Q: How can a small helical binder cover a patch of greasy side chains interspersed with charges and loop backbone? That is the problem posed by this site on cytokinin riboside 5'-monophosphate phosphoribohydrolase from Staphylococcaceae.

Target: MSVQSLTIYCGAKSGNNPNFKKAAYQVGIDAARLNKTIVYGGGATGLMGAVADGVLSENGKVIGVMPRFLTEQEIAHSKVQDMRIVETMHERKMELEQLGDAIIMLPGGAGTLEEFFEVFTWGQIGLHQKPIGILNVDGYFDHLKALIINAINAGFLEERYLNMLFFKDNLVDMLESFDSYEPVAVRNFHDLK

Starting binder: SEFEEVVRFYVDLFRDNGYSHVTVDRMRRLLREFREKNGLSLEEVVNKNHRPFVRYVLEEILR

A: It has to bury nonpolar surface without stranding polar groups. Initially, binder helix 1 lies against target I125, R187 and F189, while helix 3 reaches target H90, M94, W122, L127 and H190. All structures and binding effects here are computed and would need experiments to confirm them.

Q: What does the binder mutant V6F/L13V do?

A: It is predicted to be neutral. In helix 1, F6 still touches target F189, and V13 keeps leucine's contacts with target I125 and R187. Binder H50 loses its hydrogen bond to the target backbone at no evident cost. The parent sequence stays.

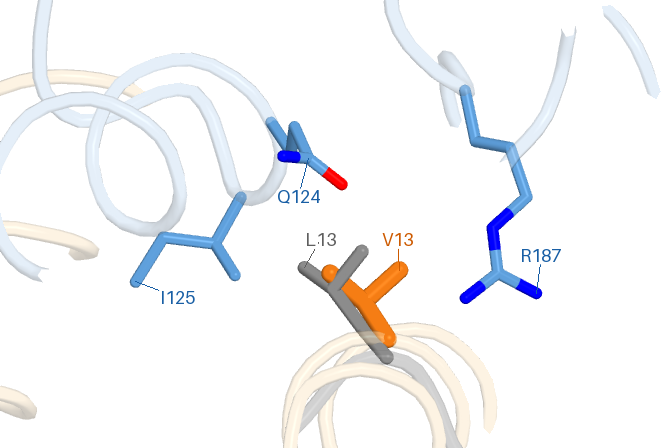
L13V near target Q124, I125 and R187, with the old side chain gray, the new one orange and target residues blue. The close-ups each come from a single predicted structure, whose polar contacts are dashed; the discussion ignores those that don't recur across predictions.

Q: And F9Q/L58Y?

A: This mutant ranks lower and cannot be placed reliably on the target. Binder F9 lies against target R187, N188, F189 and L192, and L58 against target W122, I125 and L127. Both replacements add polarity to these contacts, so either could be responsible.

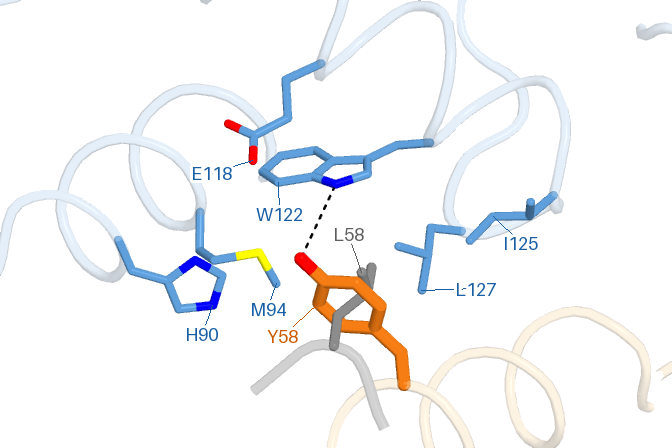
L58Y with target W122, I125 and L127.

Q: What about L58F/E59D, in helix 3?

A: It scores below the parent sequence, and its position is uncertain. Phenylalanine may be too bulky for leucine's place beside target W122. Binder E59 only grazes target H90 and M94, but aspartate is a poorer helix former and could also contribute.

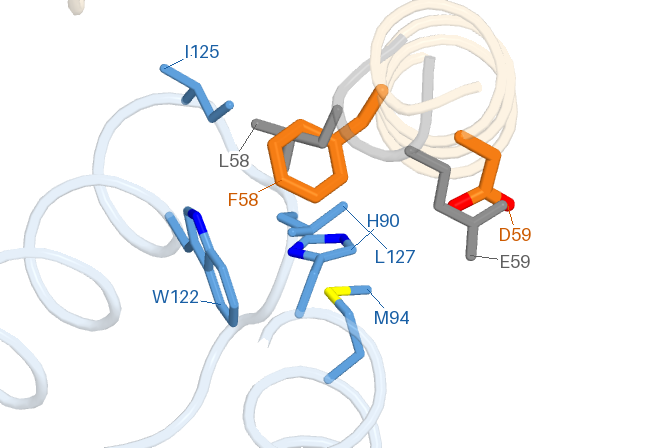
L58F/E59D with target H90, M94, W122 and L127.

Q: How does R51Y/E59Y fare?

A: It is inferior by the score, with no dependable binding geometry. In the parent sequence, R51 hydrogen-bonds to target Q129 and the backbone of L127. A rigid tyrosine may be unable to copy this, though E59Y is not excluded as the cause.

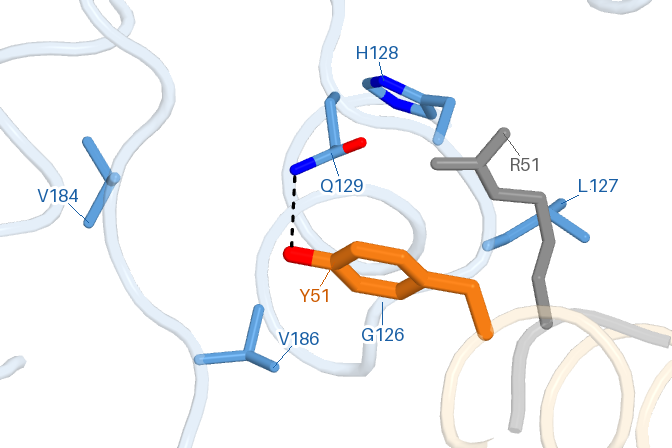
R51Y beside target L127, H128 and Q129.

Q: What happens with V6L/V54F?

A: The ranking is essentially unchanged, so neither mutation is kept. Binder L6 still meets target F189. Position 54 in helix 3 keeps target I125 and trades L127 for G126, so the added bulk appears merely tolerated.

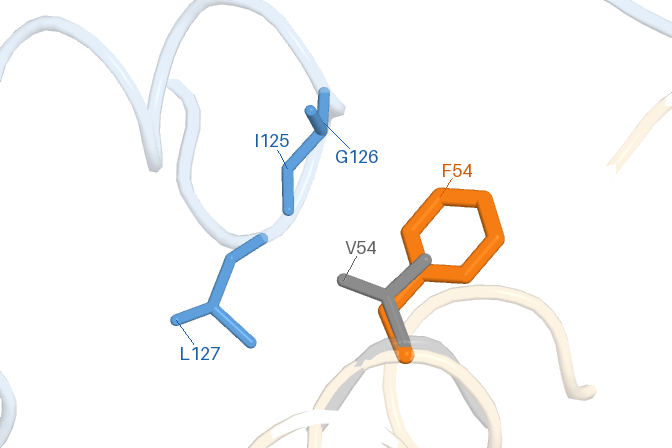
V54F with target I125, G126 and L127.

Q: And V6S/L58E?

A: The pair is predicted to be deleterious, and the model cannot settle on an arrangement. Serine offers target F189 less nonpolar surface than valine, while glutamate would bring a charge among target W122, I125 and L127. Either could be costly.

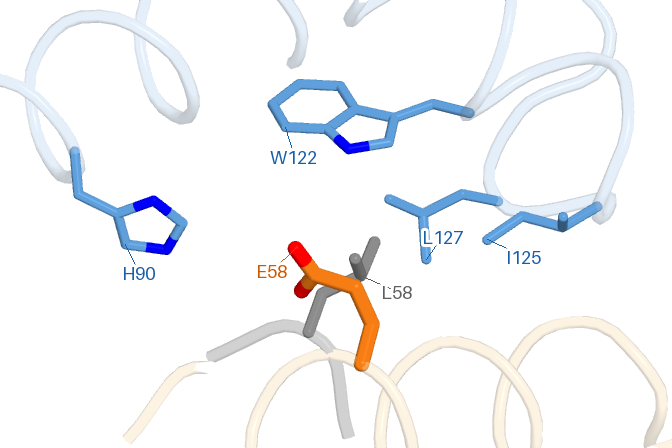
L58E with target W122, I125 and L127.

Q: What does V54K/E59R do?

A: The modelled interaction gets stronger, and this mutant becomes the parent sequence. Where binder V54 made nonpolar contacts with target I125 and L127, lysine hydrogen-bonds to the I125 backbone, a bond that binder H50 gives up. R59 rests against target M94, which glutamate hardly reached. Long side chains may suit both positions, but their contributions cannot be separated.

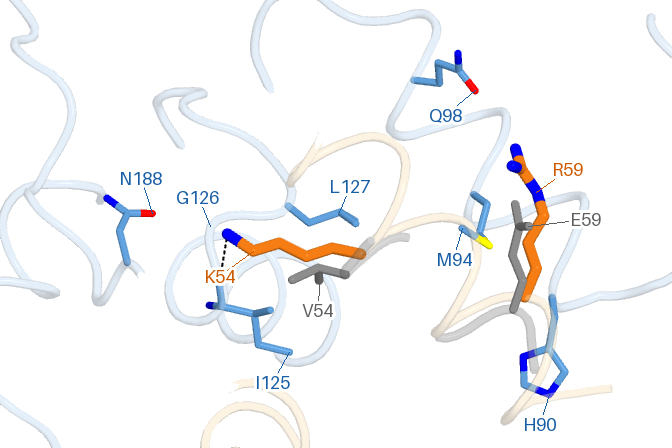
V54K/E59R with target M94, I125, G126 and L127.

Q: How does V6F/N17F compare with that?

A: It scores about level and is not retained. F6 keeps valine's contact with target F189. In helix 1, N17 touches only target I125, whereas phenylalanine also covers T121 and Q124, yet the wider contact brings this pair no clear gain.

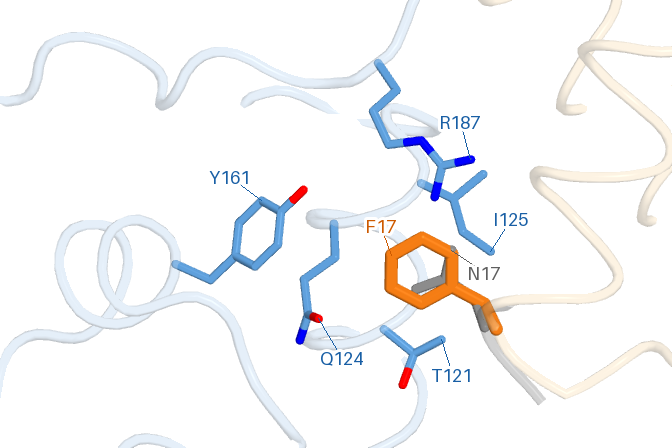
N17F with target T121, Q124 and I125.

Q: What about L13D/R59K?

A: It ranks far lower, with no trustworthy placement. Aspartate replaces a leucine lying against target I125 and R187, and shielding its charge from water could be expensive despite the nearby arginine. Lysine keeps the charge at binder position 59 but might fit target M94 less well.

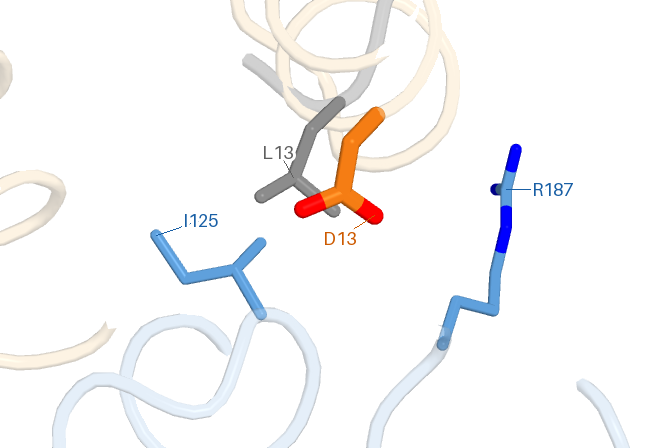
L13D with target I125 and R187.

Q: And E43D/L62M, toward the two ends of helix 3?

A: These are predicted to be neutral, leaving the parent sequence in place. Binder E43 only brushes target H190, and the shorter aspartate makes no consistent contact. Methionine meets target H90 much as leucine does.

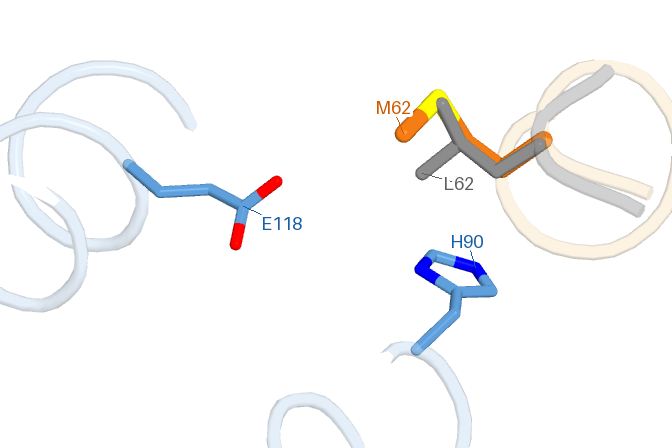
L62M with target H90 and E118.

Q: What is the result for N17F/L58V?

A: It is superior by the score, and both mutations carry forward. F17 again extends asparagine's contact with target I125 to T121 and Q124. V58 keeps target W122 and L127 and adds M94. Since N17F was neutral alongside V6F, the smaller valine may help the binder settle, alone or together with F17.

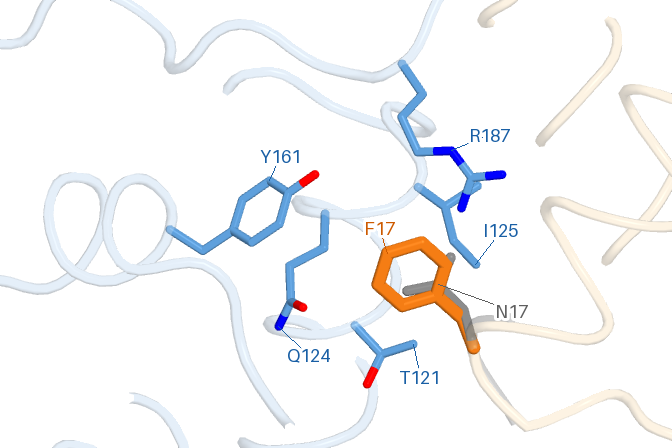
N17F alongside target T121, Q124 and I125.

Q: How about E5A/F17M?

A: The modelled interaction gets weaker. A5 in helix 1 still touches target F189, and M17 reaches the same target residues as phenylalanine. Binder R51 loses a hydrogen bond to the target G126 backbone but gains other contacts, so the cause is unclear. A flat ring may fit better than flexible methionine.

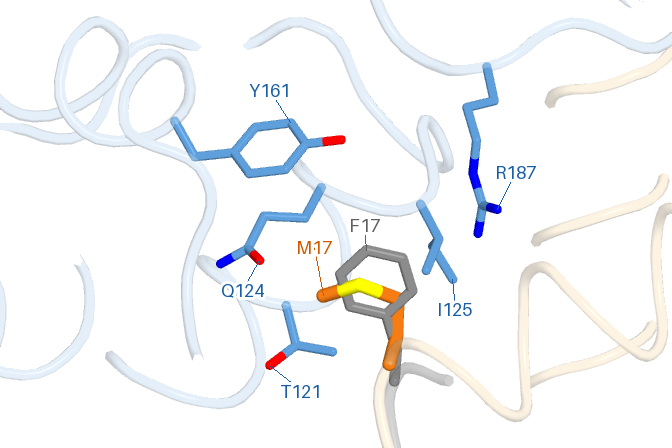
F17M with target T121, Q124 and I125.

Q: What does V6F/H50E do?

A: It scores above the parent sequence and replaces it. F6 stays on target F189. Binder H50 scarcely touched target G126, but glutamate lies against target N188 and F189 and hydrogen-bonds to the F189 and H190 backbone and the H190 side chain. Binder K54 gains bonds to target N188 and the R187 backbone, while binder N47 loses its bond to H190. A carboxylate suits backbone NH groups, making E50 the likelier contributor, although it is not isolated.

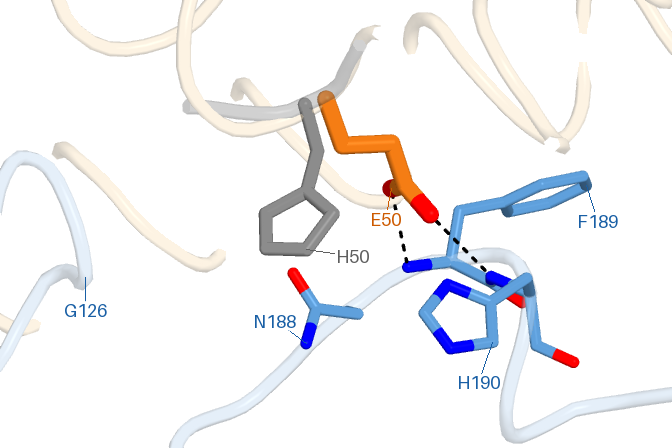
H50E with target N188, F189 and H190.

Q: And F17N/E50H?

A: This mutant ranks much lower. N17 keeps only target I125, and H50 has no stable contact in place of glutamate's hydrogen bonds. Binder K54 also loses its bonds to target R187 and N188, suggesting that E50 helps organize that loop. The two reversions may share the cost.

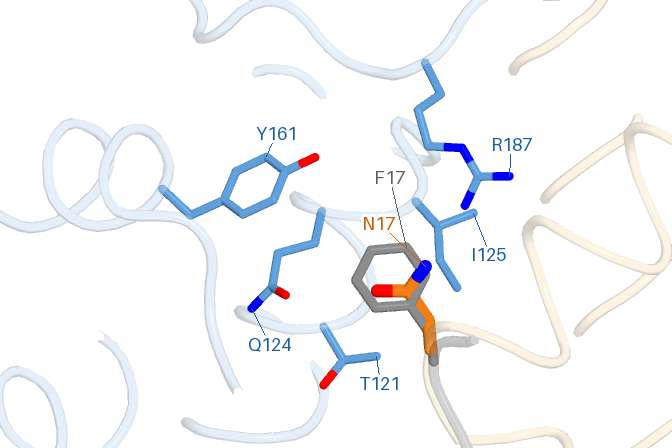
F17N with target T121, Q124 and I125.

Q: What about F9A/L13V?

A: It is predicted to be strongly deleterious, and its placement is unreliable. Alanine cannot span target R187, N188, F189 and L192 as F9 does, while valine shortens the side chain against R187. L13V was tolerated in an earlier pair, so losing the ring is the likelier cause.

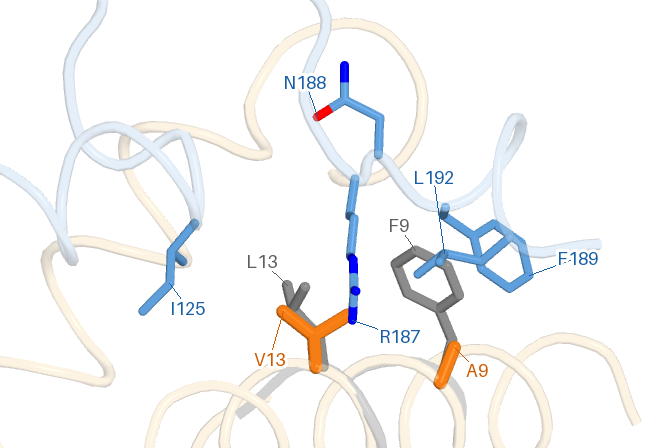
F9A/L13V with target R187, N188, F189 and L192.

Q: Which design ranks highest overall?

A: The one carrying V6F/N17F/H50E/V54K/L58V/E59R, which scores far above the start and has a confidently predicted interface.

Final binder: SEFEEFVRFYVDLFRDFGYSHVTVDRMRRLLREFREKNGLSLEEVVNKNERPFKRYVVREILR

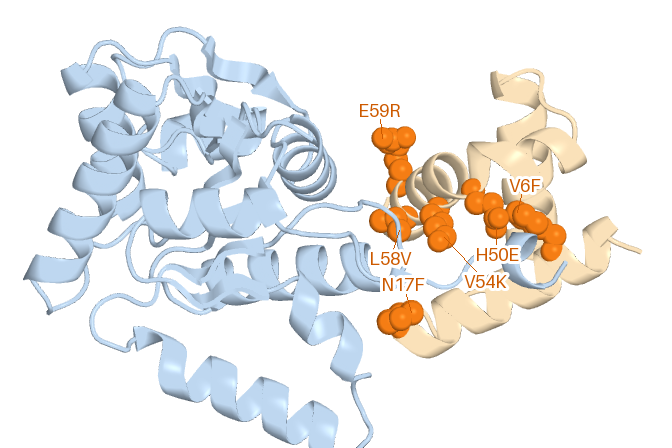
The final complex, with the target pale blue, the binder pale orange and side chains that differ from the start as orange spheres.

Q: What does this target want from a binder?

A: In helix 1, the predictions favor aromatic F9 against the target's R187 to L192 stretch, F17 over target T121, Q124 and I125, and a nonpolar residue at 13. Position 6 accepts several hydrophobic sizes. In helix 3, they favor E50, K54 and R51 for hydrogen bonds to the target loops, a compact aliphatic residue at 58 beside target W122 and L127, and R59 against target M94. Binder D16 and R55 supply salt bridges to target R187 and E97.

The paired mutations leave individual effects uncertain, but the predictions argue against removing the ring at 9, putting an acid at 13 or 58, enlarging 58 to an aromatic, or giving up the hydrogen bonds at 50 and 51.